A helical minibinder against a 14-3-3 protein

A protein surface built from helices poses a problem of both shape and solvation. Nonpolar side chains lie beside amides and carboxylates, and a partner must cover the former without stripping water from the latter and offering nothing in return. Here the target was a 14-3-3 protein beta/alpha-like sequence, and its partner was a 64-residue minibinder that met it with two helices.

Target sequence: MKGDYYRYLAEVASESSKDDTKTKSQHAYQTAFQLSEQHLPSTHPIRLGLALNFSVFFYEIVNNPSEACTLAKKAFDDAIAELDSLKEDSYKDSTLIMQLLRDNLTLWTSDGNDDDDQVDAD

Starting binder sequence: MSEEEKNKILREQIKQLLILRSIILKYKKKGDDDDDGEVAQIIDILLELFGELIIELLKKIENN

In silico complex, binder last:
Amino acid sequence: MKGDYYRYLAEVASESSKDDTKTKSQHAYQTAFQLSEQHLPSTHPIRLGLALNFSVFFYEIVNNPSEACTLAKKAFDDAIAELDSLKEDSYKDSTLIMQLLRDNLTLWTSDGNDDDDQVDAD
Amino acid sequence: MSEEEKNKILREQIKQLLILRSIILKYKKKGDDDDDGEVAQIIDILLELFGELIIELLKKIENN
């Protein structure tokens, strides 16, 4: 018998009923993201991957493009500010995920969504 | 945006997430054999969240 704390956390994240499932998923994303900020540099592929996954969840599931863009932009900007923490054996993974974050930001802000006030010239 | 264009974007996001998942799995295997276990917790939670998100995106395509 293994007291499997990880499965408990995953099980809490995956408990499902409709709106309750979104709330539980968001809580699991928030918990994992806070842990990644405590234990990983902003350029680490796991921390960047959490930010990407969480931002897509906000955009497509929660229907909150503003929060999705805020999260993706902050993750990208923090990684840019700390590029000297890139390690040679993971920098390709890190920069790929940063590129995906930027691609999503471009898509989400130039797509004619009006959450960013803008951009009339699609 | 047409439903077909929305579904194309959703399929691209699923491909993106699958690529990301394969990258994350490298870190589970090589993972630091670090005994504090917090990075392993993060990876396990993230992998579960990938599965949930991909299923929800597939449901959106089916409902479109």
């Amino acid at each position: 018998m293994k007291g499997d704390y990880y499965r408990y956390l995953a099980e809490v994240a995956s408990e499902s009923s409709k709106d309750d499932t979104k709330t539980k998923s968001q809580h699991a994303y928030q918990t994992a993201f806070q842990l990644s900020e405590q234990h990983l540099p902003s350029t680490h592929p796991i921390r960047l991957g959490l930010a990407l996954n969480f931002s897509v969840f906000f955009y497509e599931i929660v229907n909150n493009p503003s929060e999705a863009c805020t999260l993706a932009k902050k993750a990208f900007d923090d990684a840019i500010a700390e590029l000297d923490s890139l390690k040679e054996d993971s920098y390709k993974d890190s920069t790929l995920i940063m590129q995906l974050l930027r691609d999503n930001l471009t898509l989400w802000t130039s797509d004619g969504n009006d959450d960013d006030d803008q951009v009339d010239a699609d | 945006m047409s439903e077909e264009e929305k579904n194309k974007i959703l399929r691209e996001q699923i491909k993106q997430l699958l690529i990301l998942r394969s990258i994350i799995l490298k870190y589970k295997k090589k993972g630091d054999d670090d005994d504090d276990g917090e990075v392993a917790q993060i990876i396990d939670i993230l992998l579960e969240l990938f599965g949930e998100l991909i299923i929800e995106l597939l449901k959106k395509i089916e409902n479109n």

All structures and binding outcomes were computational estimates, and none was measured. Each design was made from the running best, initially the starting binder.

Versus the running best, Q13R + I42Y was predicted to bind far worse. On the binder's first helix, Arg13 turned a packing contact with target Glu60 into a salt bridge and reached target Tyr59 and Trp108. On the second, Ile42 had fitted against target Leu35, Ser36 and Leu50, whereas tyrosine kept only Leu35 and added Leu40. The ring may have been too bulky for that recess, although neither mutation was tested alone.

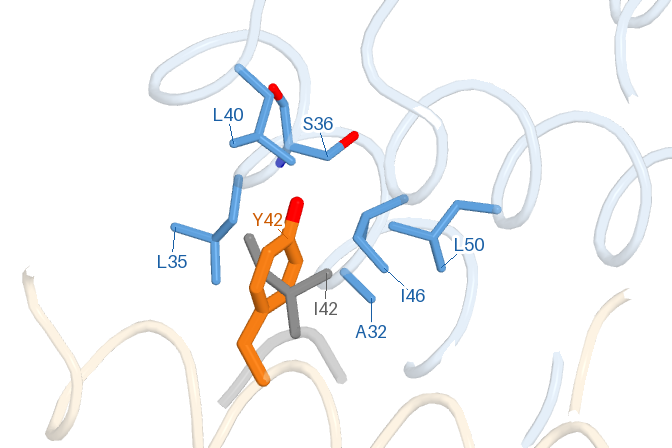
I42Y, with the old side chain in gray, the new one in orange, and target residues including Leu35, Ser36, Leu40 and Leu50 in blue. The close-ups each come from a single predicted structure, whose polar contacts are dashed; some don't hold up in repeat predictions, and the text doesn't count them.

When Q41H was introduced, predicted binding held steady. Glutamine and histidine alike only grazed target Leu35 from the second helix, suggesting a peripheral position. The mutation was not kept.

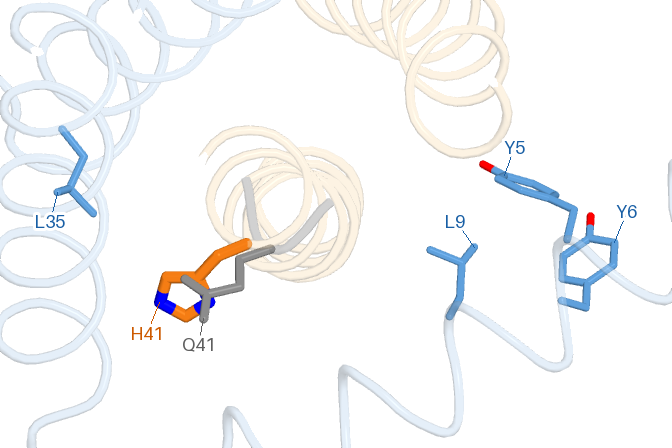
Q41H with target Tyr5, Tyr6, Leu9 and Leu35.

I9V + I24K was a likely setback in the model. Both lay on the first helix, where Val9 settled against target Leu107, which isoleucine had only brushed. Lys24, however, gave up most of isoleucine's contact with target Ile46, and binder Leu46 and Phe50 left target Asn53. Placing a charge against a hydrocarbon side chain was a plausible cause.

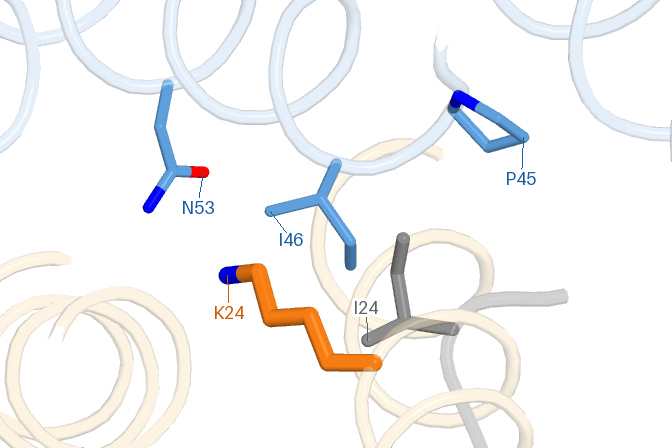
I24K with target Pro45, Ile46 and Asn53.

On evaluation, I9E was predicted to bind more strongly than the running best, and it was carried forward. Glutamate lay more closely against target Leu107, and binder Lys6 gained a salt bridge to target Glu60. Yet the new carboxylate sat near the like charge of target Asp111, and binder Gln16 lost its hydrogen bond to target Asn104, so the contacts explained the gain only in part.

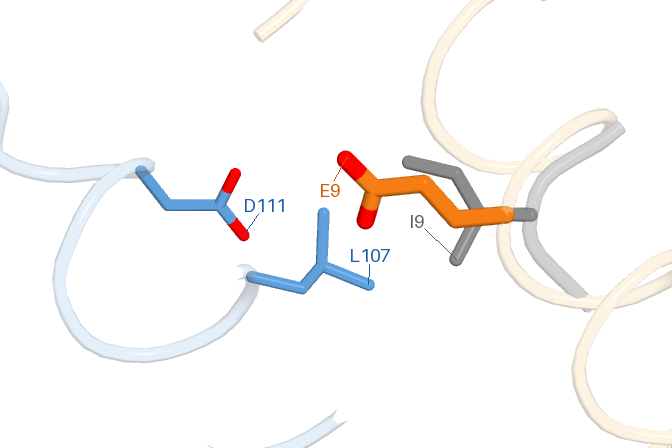
I9E with target Leu107 and Asp111.

Compared with the running best, L10T + K30A + K60H bound far worse in the prediction. Target Glu60 lost most of its packing with binder position 10, its hydrogen bond and salt bridge from binder Lys60, and its bridge to binder Lys6. Ala30 gave up only a faint contact with target Asp89. The combined retreat from the target's glutamate may have mattered more than any single loss.

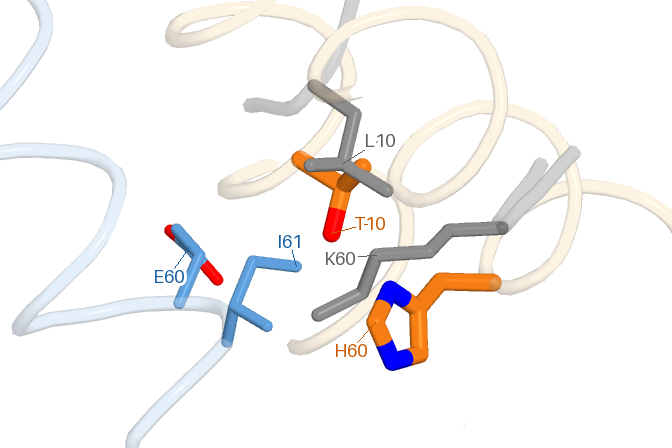
K60H + L10T with target Glu60 and Ile61.

Introducing I23Y + L49V gave much looser predicted binding. Binder Tyr23 met the same target residues as isoleucine, Asp93 and Leu96, but nearby binder Tyr27 lost its packing against target Ser90 and Asp93. On the second helix, Leu49 had spanned target Ala28 and Tyr29, while valine reached only the latter. Crowding at one site, a gap at the other, or both could have been responsible.

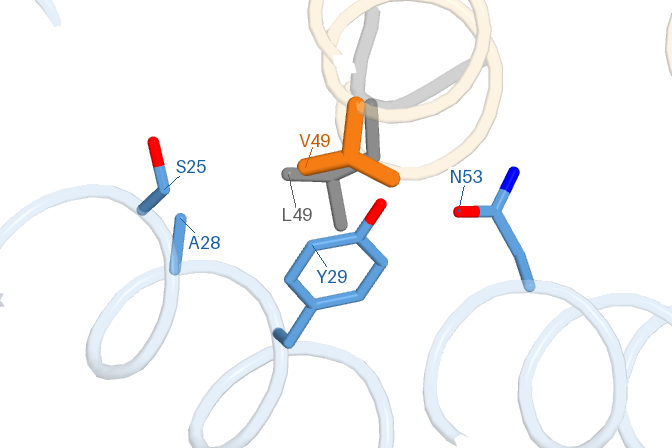
L49V with target Ser25, Ala28, Tyr29 and Asn53.

G31Y + E56R was a predicted improvement and became the running best. Where glycine had made no lasting contact, binder Tyr31 hydrogen-bonded to His44 in a target loop. Binder Arg56 retained glutamate's contact with target Ile61, lay along target Lys22, and formed hydrogen bonds to target Ser25 and the Thr21 backbone. Both longer side chains reached new polar partners, and either could have supplied the gain.

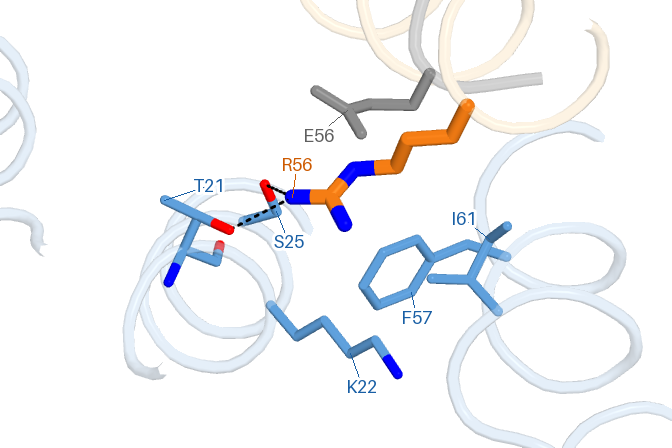
E56R with target Thr21, Lys22, Ser25 and Ile61.

The design carrying M1P + K6R + F50S was computed to bind about as strongly as the running best and was set aside. Binder position 1 remained off the interface, Arg6 lost lysine's salt bridge to target Glu60, and Ser50 scarcely reached target Asn53, which phenylalanine had covered. Binder Gln16, Leu17 and Ile23 gained contacts with target Asn104, Asn53 and Ile97, respectively, perhaps in compensation.

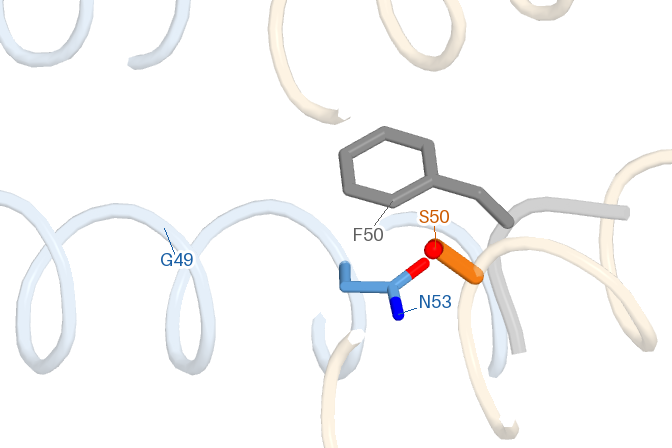
F50S with target Gly49 and Asn53.

Against the running best, Q13L + I45M + F50S was predicted to bind better, and all three mutations were kept. Binder Leu13 surrendered glutamine's hydrogen bond to target Asn104 but covered target Glu60 as well as Val56. Binder Met45 stayed on target Ala32 while exchanging target Leu9 for Thr31. Binder Ser50 again drew back from target Asn53, with the same gains along the first helix. Since F50S had also appeared in a neutral design, the two new nonpolar side chains were plausible contributors, though neither was isolated.

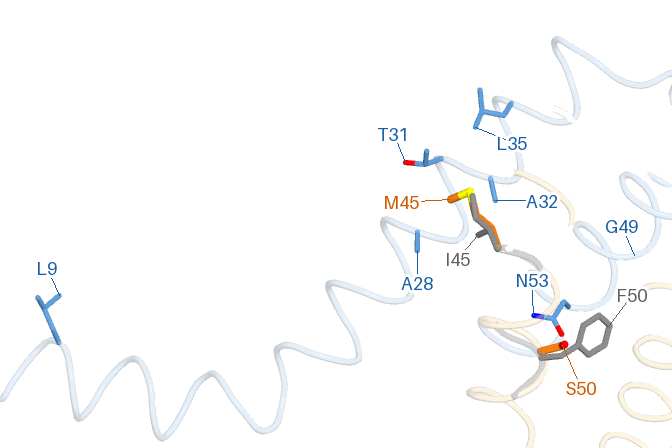
I45M + F50S with target residues including Leu9, Thr31, Ala32 and Asn53.

With E12R + K60M introduced, modelled binding stayed level, and neither was kept. Binder Arg12 reached target Asn104 and Leu107, where glutamate had found no steady partner. Binder Met60 lost lysine's salt bridge and backbone hydrogen bond to target Glu60. Either the effects cancelled or both were small.

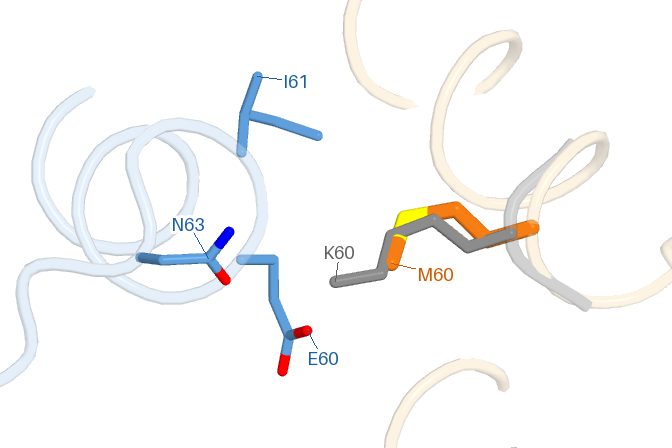
K60M with target Glu60, Ile61 and Asn63.

E12R alone was predicted to be a wash and was also left behind. The arginine again hydrogen-bonded to target Asn104 and rested on target Leu107, while binder Lys6 lost its bridge to target Glu60. With no net benefit from arginine, it seemed that replacing binder Lys60 by methionine had cost little.

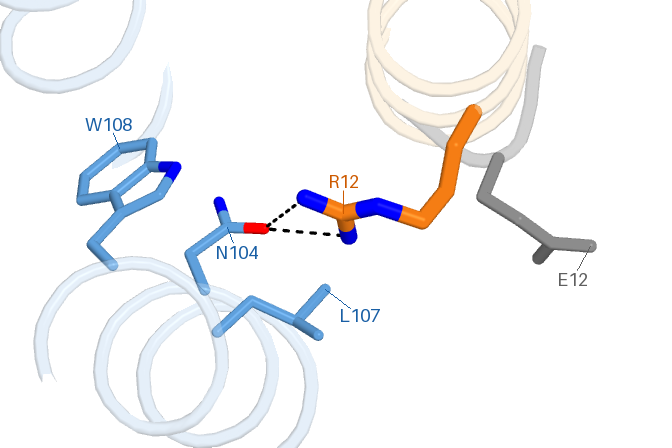
E12R with target Asn104, Leu107 and Trp108.

When evaluated, V39I matched the running best in computed binding and was not adopted. Both side chains rested on Leu40 in a target loop, so the extra carbon on the binder's second helix apparently found little more to cover.

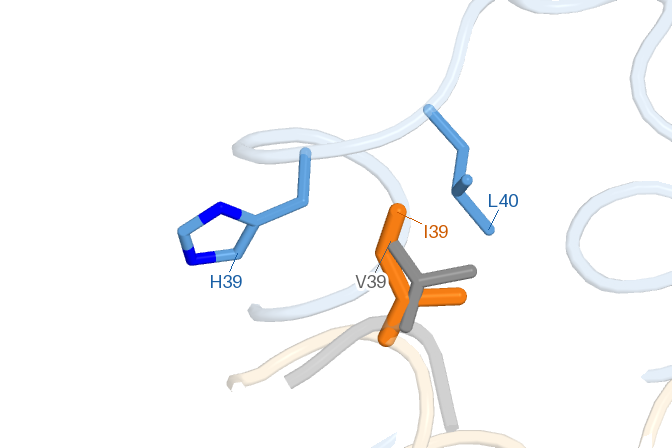
V39I with target His39 and Leu40.

Versus the running best, K26R + V39I was expected to bind about equally well. Binder Arg26 preserved lysine's salt bridge to target Asp93, and binder Ile39 again met target Leu40. These conservative exchanges kept the same chemistry and partners, and the running best stood.

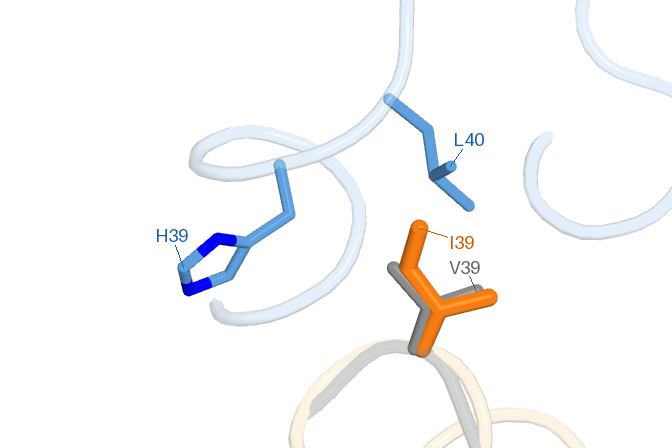
V39I, from K26R + V39I, with target His39 and Leu40.

Introducing L17K + Y27F + L46A loosened predicted binding. Binder Lys17 replaced leucine's packing on target Asn53 with a hydrogen bond and touched target Val56. Lacking the hydroxyl, binder Phe27 stayed on target Pro45 and Ile46 but lost Ser90 and the hydrogen bond to Asp93. Binder Leu46 had covered target Ile46, Gly49, Leu50 and Asn53, of which alanine retained only Leu50. The missing polar anchor and the lost nonpolar bulk were both credible causes.

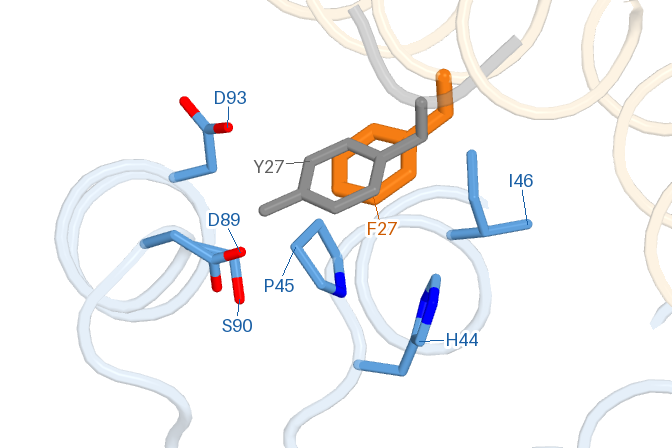
Y27F with target residues including Pro45, Ile46, Ser90 and Asp93.

L13D + L20Y + R56S was a predicted setback. Binder Asp13 kept leucine's neighbours but brought a negative charge beside target Glu60. Binder Ser56 lost arginine's hydrogen bond to target Ser25 and most of its contact with Ile61. Binder Tyr20 extended beyond target Gly49 to Leu52, Asn53 and Ile97, but any benefit may have been outweighed by repulsion and lost reach.

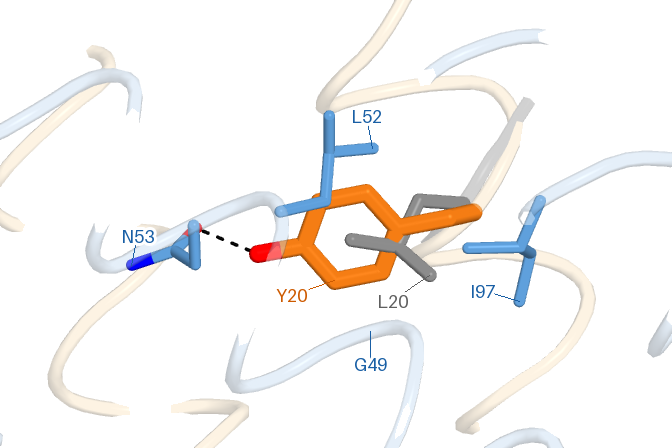
L20Y with target Gly49, Leu52, Asn53 and Ile97.

Evaluation of E3R + L17A + I43T predicted binding about as strong as that of the running best, which was retained. Binder position 3 had no steady contact before or after. Binder Ala17 and Thr43 only skimmed target Asn53 and Ile46, respectively, where the original side chains had packed. Those contacts seemed dispensable, or were offset as binder Gln16 reached target Leu52.

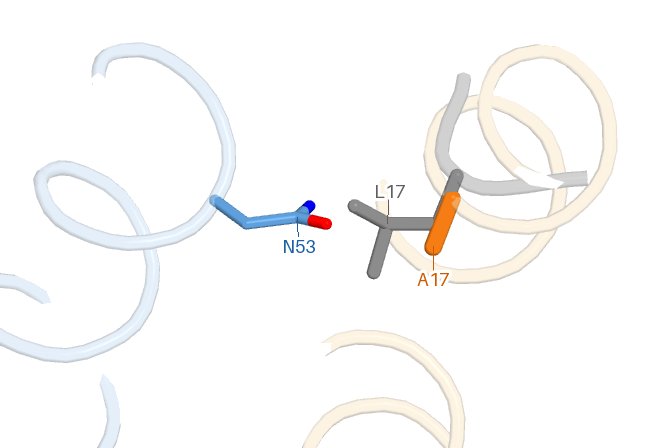
L17A with target Asn53.

Relative to the running best, L46R + L53W was predicted to bind far worse. The two second-helix leucines had covered a largely nonpolar strip that included target Ile46, Leu50, Val56, Phe57 and Ile61. The variant could not be placed reliably on the target, so its contacts were unknown. A buried charge, an oversized ring, or both may have spoiled the fit.

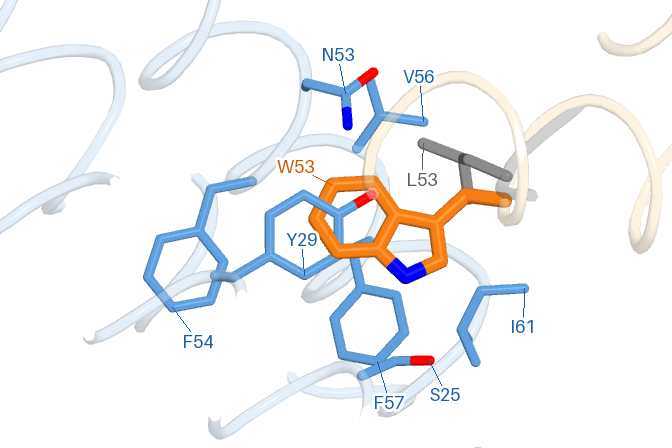
L53W, laid onto the earlier design's pose, with target residues including Asn53, Val56, Phe57 and Ile61.

When K15R + L20V was introduced, predicted binding was essentially unchanged, and the pair was not kept. Binder Arg15 brushed target Leu100, where lysine had made no lasting contact, and binder Val20 preserved leucine's contact with target Gly49. Elsewhere, binder Ser50 gained a hydrogen bond to target Asn53 as binder Arg56 lost one to target Ser25. A smaller aliphatic group appeared sufficient at binder position 20.

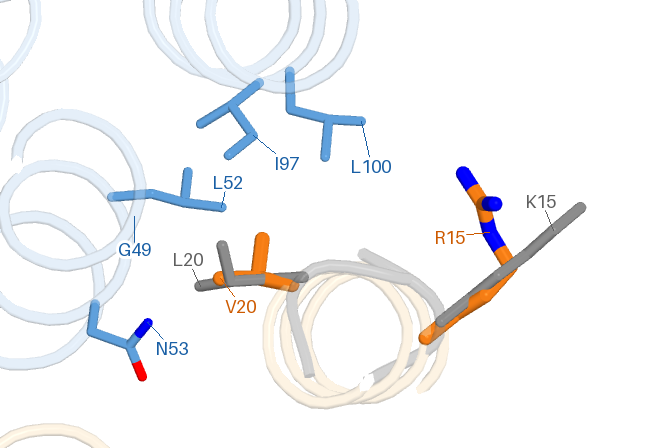
L20V + K15R with target residues including Gly49, Asn53 and Leu100.

The best design overall carried I9E + Q13L + G31Y + I45M + F50S + E56R. It was predicted to bind far better than the starting binder, with a confidently modelled interface.

Final binder sequence: MSEEEKNKELRELIKQLLILRSIILKYKKKYDDDDDGEVAQIIDMLLELSGELIIRLLKKIENN

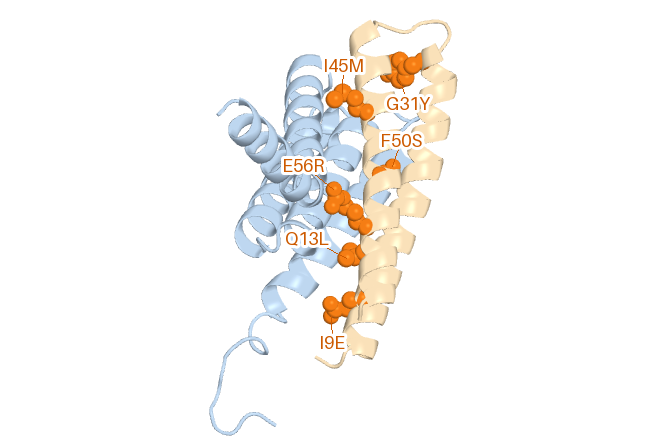
The final complex, with the target in pale blue, the binder in pale orange, and side chains that differ from the start as orange spheres.

The predictions favored an aliphatic core on the binder's second helix, with Ile42, Leu46, Leu49 and Leu53 covering the target's nonpolar surface. On the first helix, they favored Ile24 against target Ile46, and Tyr27, which combined ring packing with a hydrogen bond to target Asp93. Binder Leu10 and Leu13 lay against target Glu60, while either lysine or arginine at binder position 26 paired with target Asp93. Gains came with binder Glu9, with the far-reaching hydrogen-bonding side chains of Tyr31 and Arg56 together, and with Leu13, Met45 and Ser50 together. Of these, only I9E was shown to help alone.

The predictions disfavored designs that put charge at binder positions 13, 24 or 46, placed large rings at 23, 42 or 53, shortened 10, 46, 49 or 56, or removed the hydroxyl at 27, although each warning rested on combined mutations. They were more tolerant of the substitutions tried at 12, 39 and 41, and of smaller side chains at 17, 20, 43 and 50. Overall, they favored a closely fitted nonpolar core, bordered by polar side chains long enough to reach their partners.